User: What is the starting design, and how does it sit on its target?

Target, a bacterial 3-dehydroquinate dehydratase: MNILVINGPNLNMLGRRDSQHYGSLTLNAIEDLLRKKARELGAGAEQITLQFFQSNHEGALIDFIQKESFRAQGILINPGALTHYSYALRDALADAGVPVVEAHLSDIAQREPFRRISVIADIVTERVIGLKERSYIVGLEKLIARLRDIPA

Starting binder: DLMAEFRALRKYRLRLRKKRYERREALEAEESSEEEEEEFEREEARDSAELAAITAELNRMRKELTRQIDAAQ

Predicted starting complex, target first:
């Protein structure tokens, strides 16, 4: 089972941003937590392979989804600010034809008004918001549960 | 073209999975009659069989797509 774990703009700067909103972990540290979680979820079941990609470039994210999605069974994505305005990313995620879980480190509903809008919310399977690094862990759990859901 | 067919069938499967999930949530969220439970079970059996058939077809298509892409490398 191959899962794409995608991070949008500025998420390469985790660990150097406002820890109140984002926590203190680097993106690499979060990836290590996700690898550990994937091993736990795969124990005694189908193995889970995570493929990580981060870019500050919207087109690079779209290209990655188009290139890799036919081999993937699901997507865990934190789109960063693209969440609020990128219909191009929305279309790429929808066209992938796999379950998508949207994750956010901060509680975007409690910040600037524009952060309350997700242009991808209607095409994702689940949203996990405001748990800092745990948003990714919970997001992966929900994604795997949906992929394994019987009678799915 | 096989890739276009694969992507279209994948999107159809995703819509079917969403429909099943929403139907299950609706049943669990409220009390239901015996008739509603029987209809739920019939719909679940039909969709479950369709999902299995679609998934098997998608697996065949993906293997063939992988073979074609690897051969072109």
């Amino acid at each position: 089972m191959n899962i794409l774990v995608i991070n949008g703009p500025n998420l390469n700067m985790l660990g150097r941003r406002d820890s109140q909103h984002y926590g203190s972990l680097t993106l690499n540290a979060i990836e290590d937590l996700l690898r550990k979680k994937a091993r736990e979820l795969g124990a005694g079941a189908e193995q889970i392979t995570l493929q990580f990609f981060q870019s500050n470039h919207e087109g690079a994210l779209i290209d990655f989804i188009q290139k890799e999605s036919f081999r993937a069974q699901g997507i865990l994505i934190n789109p960063g600010a693209l969440t609020h305005y990128s219909y191009a990313l929305r279309d790429a995620l929808a066209d992938a034809g796999v379950p998508v879980v949207e994750a956010h480190l901060s509680d975007i509903a409690q910040r600037e008004p524009f952060r309350r809008i997700s242009v991808i919310a209607d095409i994702v399977t689940e949203r996990v918001i405001g748990l800092k690094e745990r948003s990714y862990i919970v997001g992966l759990e929900k994604l795997i549960a949906r992929l394994r859901d019987i009678p799915a | 073209d096989l890739m276009a067919e694969f992507r279209a069938l994948r999107k159809y499967r995703l819509r079917l999975r969403k429909k099943r999930y929403e139907r299950r949530e609706a049943l669990e969220a409220e009390e239901s009659s015996e008739e509603e439970e029987e209809e739920f079970e019939r719909e679940e059996a039909r969709d479950s069989a369709e999902l299995a058939a679609i998934t098997a077809e998608l697996n065949r298509m993906r293997k063939e797509l992988t073979r074609q892409i690897d051969a072109a490398q």

Advisor: It is a 73-residue minibinder with two helices. All structures and outcomes here are computed, not measured.

The binder's Met3, Phe6, Arg62 and Ile69 gather around the target's Phe70. Binder Arg10 hydrogen-bonds to the target backbone at Ser69, Phe70, Ala72 and Ala96, while Lys11 forms a salt bridge with target Asp95. Further along the first helix, Leu14 rests on the target's Gly97–Pro99 loop, Tyr21 hydrogen-bonds to its Arg146, and Arg24 meets its Pro151. This design is the first template, the running best against which each variant is judged.

User: What comes of changing the binder's arginine 24 to phenylalanine and threonine 66 to leucine?

Advisor: The variant is predicted to bind worse. Leu66, on the second helix, lies against target Phe70 and Arg71, where threonine only grazed Phe70. However, Phe24 loses arginine's contact with target Pro151. Either replacement could be responsible.

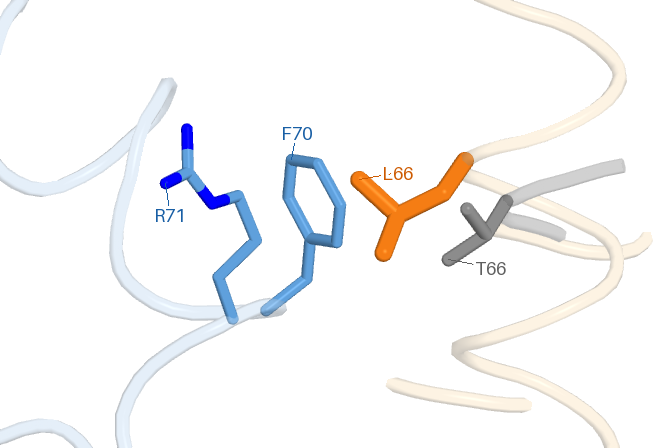
Threonine 66 to leucine beside target Phe70 and Arg71, with the old side chain gray, the new one orange and target residues blue. Only one of the repeated predictions is pictured each time, with dashes for its possible hydrogen bonds; only those that persist from model to model count as bonds in the text.

User: And arginine 10 to tyrosine with leucine 14 to threonine?

Advisor: Binding is predicted to be far worse, and the binder has no reliable placement. Tyrosine cannot reproduce arginine's fan of hydrogen-bond donors, and threonine offers the target's loop less nonpolar surface than leucine. Both losses may matter.

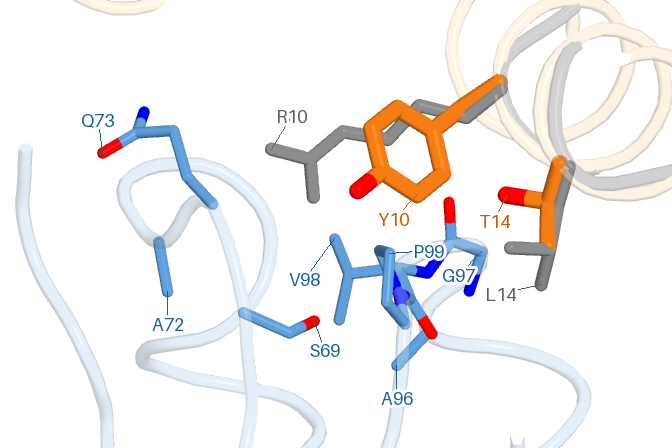
Arginine 10 to tyrosine and leucine 14 to threonine, overlaid on the template's pose near target Ser69, Ala72 and Ala96–Pro99.

User: What about tyrosine 21 to phenylalanine?

Advisor: Predicted binding is about the same, so the template stays. The ring still leans on target Arg146 without the hydrogen bond, suggesting that the hydroxyl adds little.

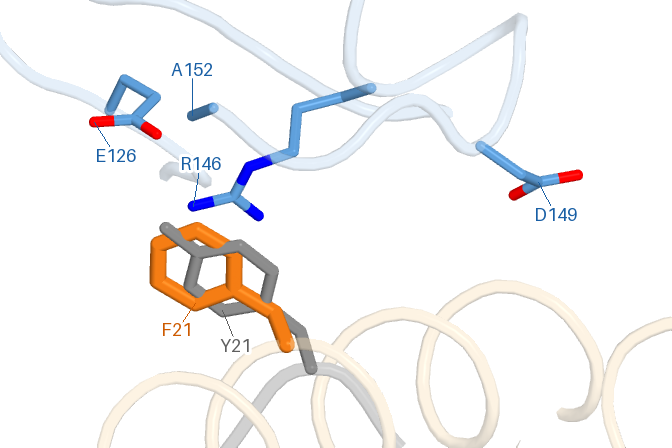
Tyrosine 21 to phenylalanine near target Glu126, Arg146 and Asp149.

User: How does arginine 17 to histidine with lysine 18 to glutamate fare?

Advisor: This pair is predicted to improve binding and becomes the template. Arg17 only brushed target Pro99 and Leu147, whereas His17 settles against Asp149 and Ile150. Position 18 trades a faint contact with target Asp122 for one with Thr125. Binder Arg20 gains a hydrogen bond to the Asp149 backbone, and Leu51 and Ala52 reach Pro151 as Arg24 leaves it. Less positive charge near target Arg146 may help, though neither replacement is isolated.

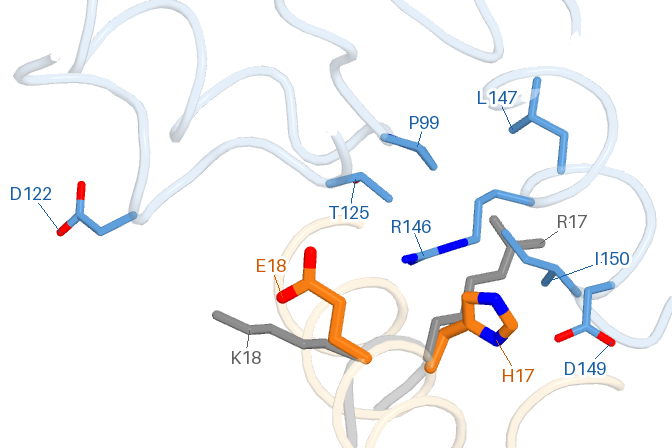
Arginine 17 to histidine and lysine 18 to glutamate near target Thr125, Arg146, Asp149 and Ile150.

User: Suppose tyrosine 21 to phenylalanine is paired with alanine 52 to histidine?

Advisor: That is expected to hurt. Both positions keep their target partners, Arg146 and Pro151 respectively, but binder Arg20 loses its Asp149 salt bridge and its Pro151 contact. Phe21 was neutral on the earlier template, so crowding by His52 is a plausible but unproven cause.

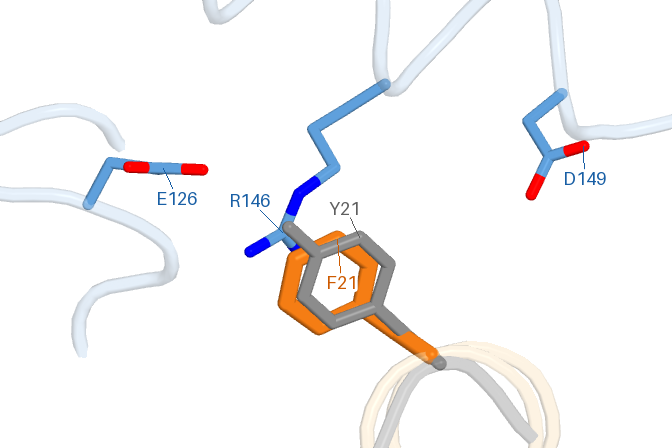
Tyrosine 21 to phenylalanine beside target Glu126, Arg146 and Asp149.

User: What about arginine 20 to methionine with leucine 51 to phenylalanine?

Advisor: No real change in binding is predicted, and the template stands. Both new side chains still touch target Pro151. Methionine gives up arginine's salt bridge and hydrogen bond to target Asp149, while binder His17 picks up a bond to that residue's backbone, perhaps compensating.

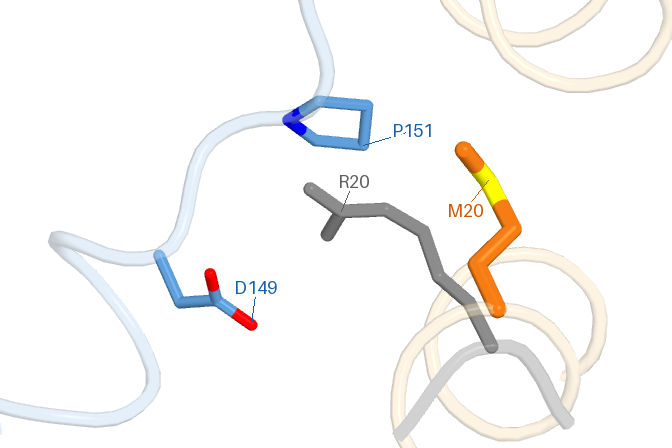
Arginine 20 to methionine near target Asp149 and Pro151.

User: And alanine 8 to glutamate with isoleucine 69 to valine?

Advisor: The variant is predicted to bind better, and both replacements carry forward. Position 8 has no lasting target contact before or after, and Val69 touches target Phe70 as isoleucine did. The contacts leave the gain unexplained.

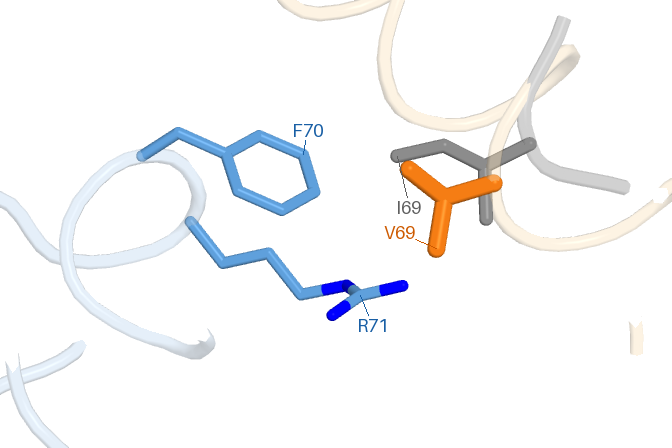
Isoleucine 69 to valine beside target Phe70 and Arg71.

User: What happens with phenylalanine 6 to isoleucine and arginine 7 to tryptophan?

Advisor: They are predicted to impair binding severely, leaving no dependable pose. In the template, Phe6 lies against target Phe70 and Arg7 hydrogen-bonds to the backbone of target Gln66. Losing the aromatic pairing, exchanging a flexible donor for a bulky ring, or both could be the cause.

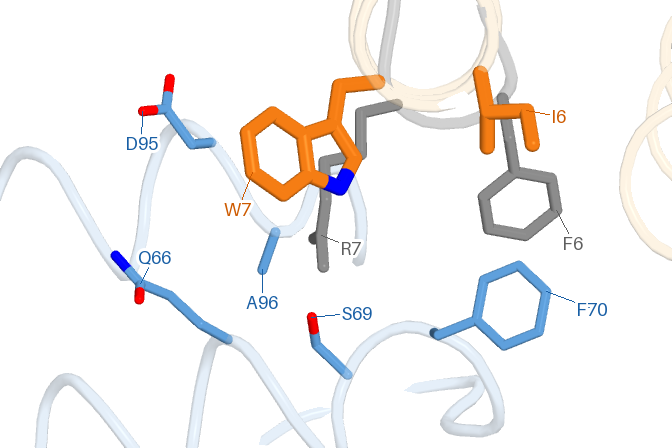
Phenylalanine 6 to isoleucine and arginine 7 to tryptophan near target Gln66, Phe70 and Asp95.

User: How about arginine 10 to histidine alone?

Advisor: This is expected to hurt greatly, with the binder's position again uncertain. Arg10 bonds to the target backbone at Ser69 and Ala72 while lying along Phe70, Gly97 and Val98. Histidine, like tyrosine, probably lacks the flexible reach and multiple donors this takes.

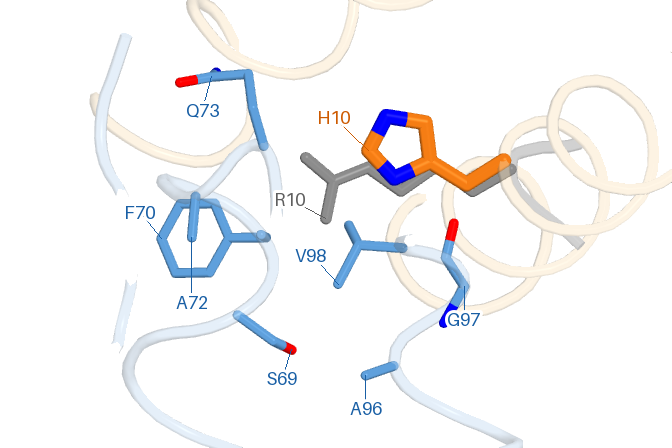
Arginine 10 to histidine near target Ser69, Phe70, Ala72 and Val98.

User: And leucine 65 to phenylalanine?

Advisor: The replacement is predicted to impair binding. Phe65 meets target Phe70 as leucine did, but binder Val69 loses Phe70, Asp70 loses its salt bridge to target Arg71, and Thr55 leaves target Ala152. The larger ring may nudge the second helix away.

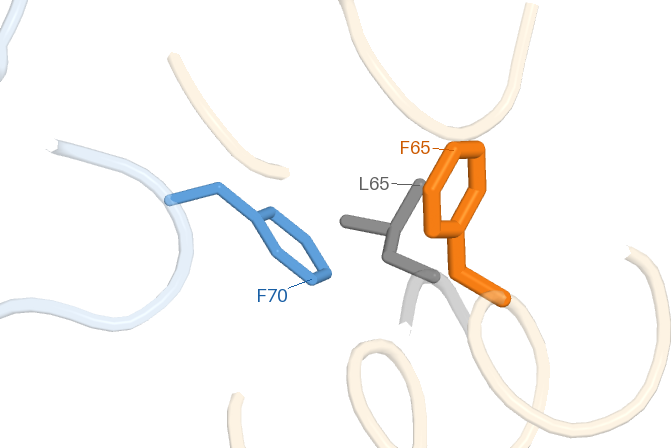
Leucine 65 to phenylalanine beside target Phe70.

User: What does arginine 20 to leucine do?

Advisor: It is expected to help, and it joins the template. Leu20 makes no lasting target contact, giving up arginine's bonds to Asp149 and its contact with Pro151. Meanwhile, binder His17 gains target Arg146, Ser48 gains Pro151 and Ala52 gains Ala152. Together with the methionine variant, this suggests that the salt bridge is dispensable, and a shorter side chain may let the neighbors settle closer.

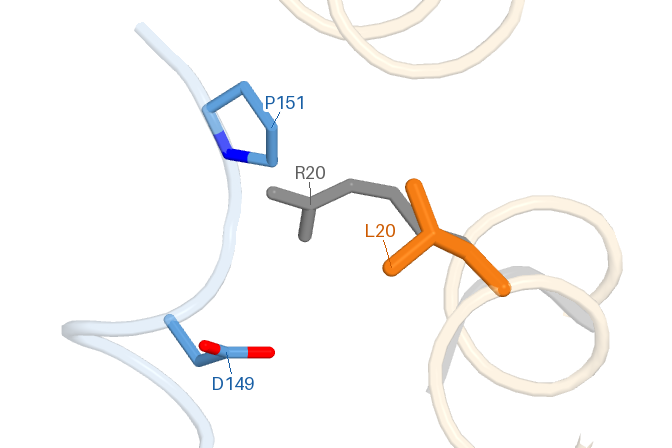
Arginine 20 to leucine near target Asp149 and Pro151.

User: What about leucine 14 to phenylalanine with glutamate 44 to glutamine?

Advisor: This variant is predicted to bind much worse, despite some new contacts. Phe14 adds target Gly97 to leucine's Val98 and Pro99. Gln44 bonds to the target's Pro151 backbone and touches Ala152, where glutamate had no stable partner. Binder His17, however, loses a hydrogen bond to target Asp149 and its packing against Asp149 and Ile150.

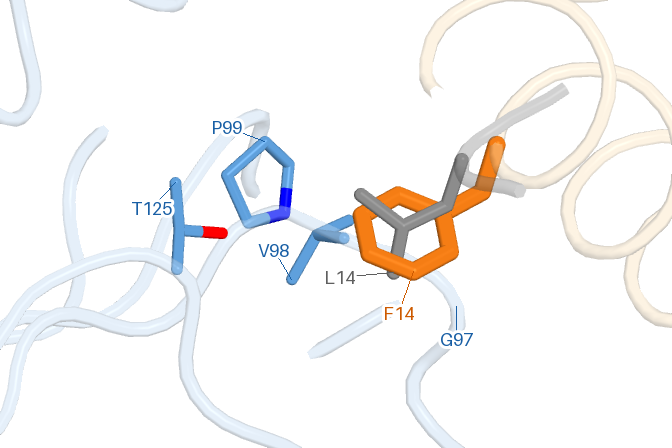
Leucine 14 to phenylalanine near target Gly97, Val98, Pro99 and Thr125.

User: And arginine 7 to glutamate with arginine 24 to isoleucine?

Advisor: The pair is expected to hurt badly, and no trustworthy pose emerges. Glutamate cannot donate Arg7's hydrogen bond to the target's Gln66 backbone and may be repelled by target Asp95. Isoleucine cannot form the salt bridge that Arg24 now makes with target Asp149. Their shares of the loss are unknown.

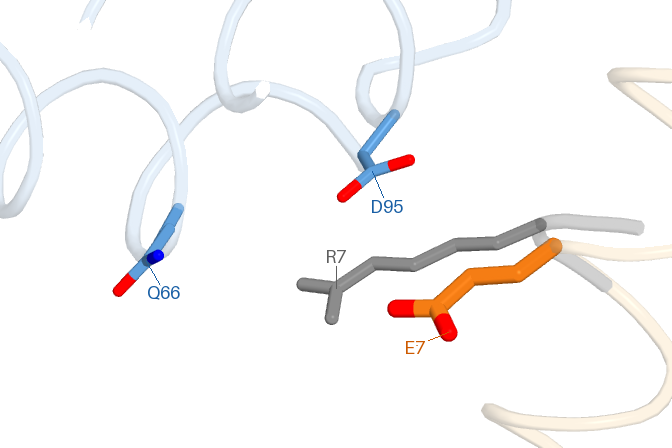
Arginine 7 to glutamate near target Gln66 and Asp95.

User: How do serine 48 to threonine and threonine 55 to tyrosine fare?

Advisor: Together they are predicted to impair binding sharply. Thr48 loses serine's contact with target Pro151. Tyr55 lies against target Ile150, abandoning threonine's bond to the Pro151 backbone and its contact with Ala152. Binder His17 also loses its backbone bond to target Asp149, and Glu18 its salt bridge to target Arg146. The target's tail may have little room for extra bulk.

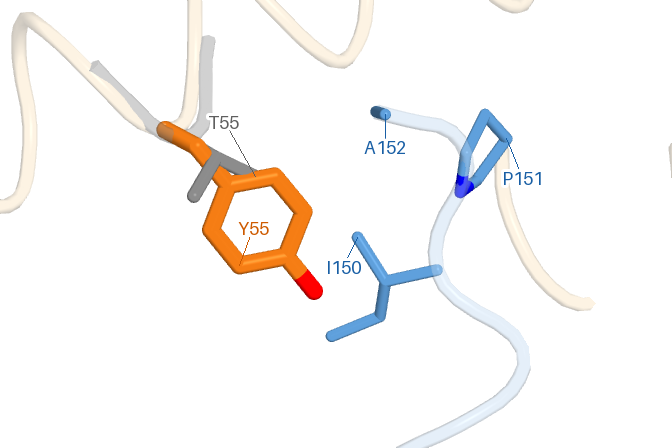
Threonine 55 to tyrosine beside target Ile150, Pro151 and Ala152.

User: What about leucine 14 to phenylalanine with threonine 66 to isoleucine?

Advisor: Predicted binding is far worse. Ile66 only skims target Phe70 and Arg71, little more than threonine did. Phe14 again adds target Gly97, while binder His17 loses its bond to the Asp149 backbone and Arg10 loses Phe70.

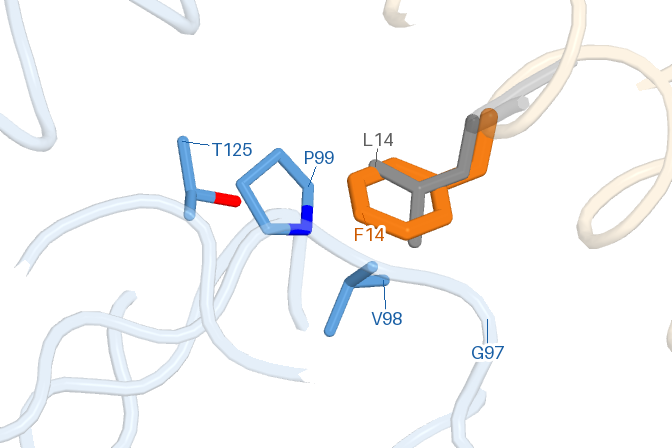
Leucine 14 to phenylalanine beside the target's Gly97–Pro99 loop and Thr125.

User: And leucine 14 to phenylalanine by itself?

Advisor: It too is predicted to bind far worse, so this replacement alone could account for both paired results. The ring covers target Gly97 as well as Val98 and Pro99, but binder His17 loses its backbone bond and packing with target Asp149, and Ala52 leaves Pro151. Phenylalanine probably acts as a wedge, loosening the grip on the target's tail.

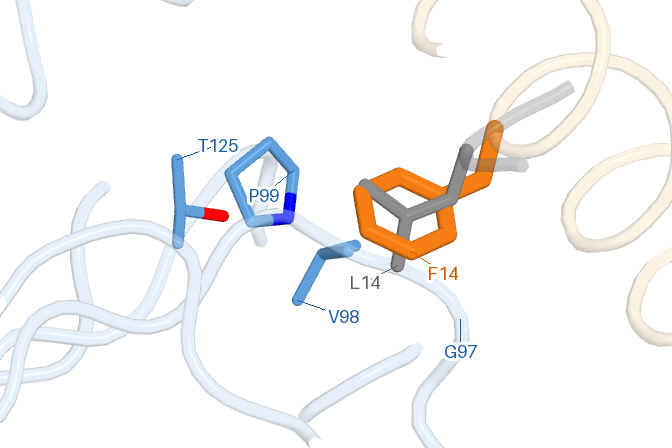
Leucine 14 to phenylalanine alone, with target Gly97, Val98, Pro99 and Thr125.

User: Which design is best overall?

Advisor: The template carrying Glu8, His17, Glu18, Leu20 and Val69. It is predicted to bind far better than the start, with a confidently modelled interface.

Final binder: DLMAEFRELRKYRLRLHEKLYERREALEAEESSEEEEEEFEREEARDSAELAAITAELNRMRKELTRQVDAAQ

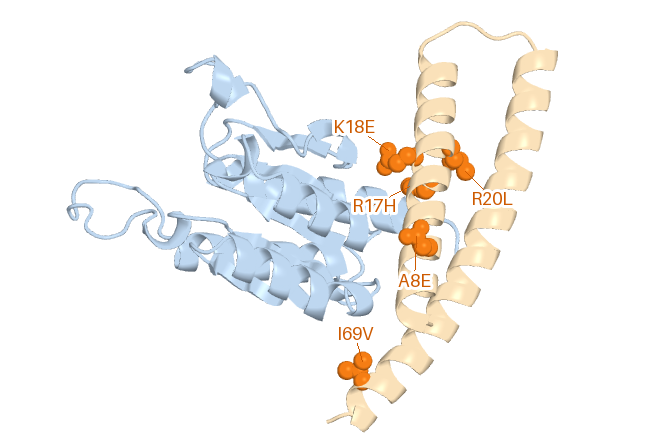
The final complex, with the target pale blue, the binder pale orange and side chains that differ from the start as orange spheres.

User: What does this target want from a binder?

Advisor: The predictions favor arginine at binder position 10, bonding to the target backbone, and leucine at 14, against Val98 and Pro99. Histidine at 10 and phenylalanine at 14 are each very costly alone. Around target Phe70, they favor nonpolar Met3, Phe6, Leu65 and Val69, without a ring at 65. Binder Arg7, Lys11 and Asp70 supply polar links to target Gln66, Asp95 and Arg71, though their individual worth is untested.

Near the target's tail, the favored design has His17 and Arg24 engaging Asp149, Glu18 and an aromatic residue at 21 meeting Arg146, and leucine rather than arginine at 20. Small side chains at binder positions 48, 52 and 55 appear to suit Pro151 and Ala152, on evidence from paired replacements. Above all, the predictions argue against bulk that gains a local contact while disturbing the fit elsewhere.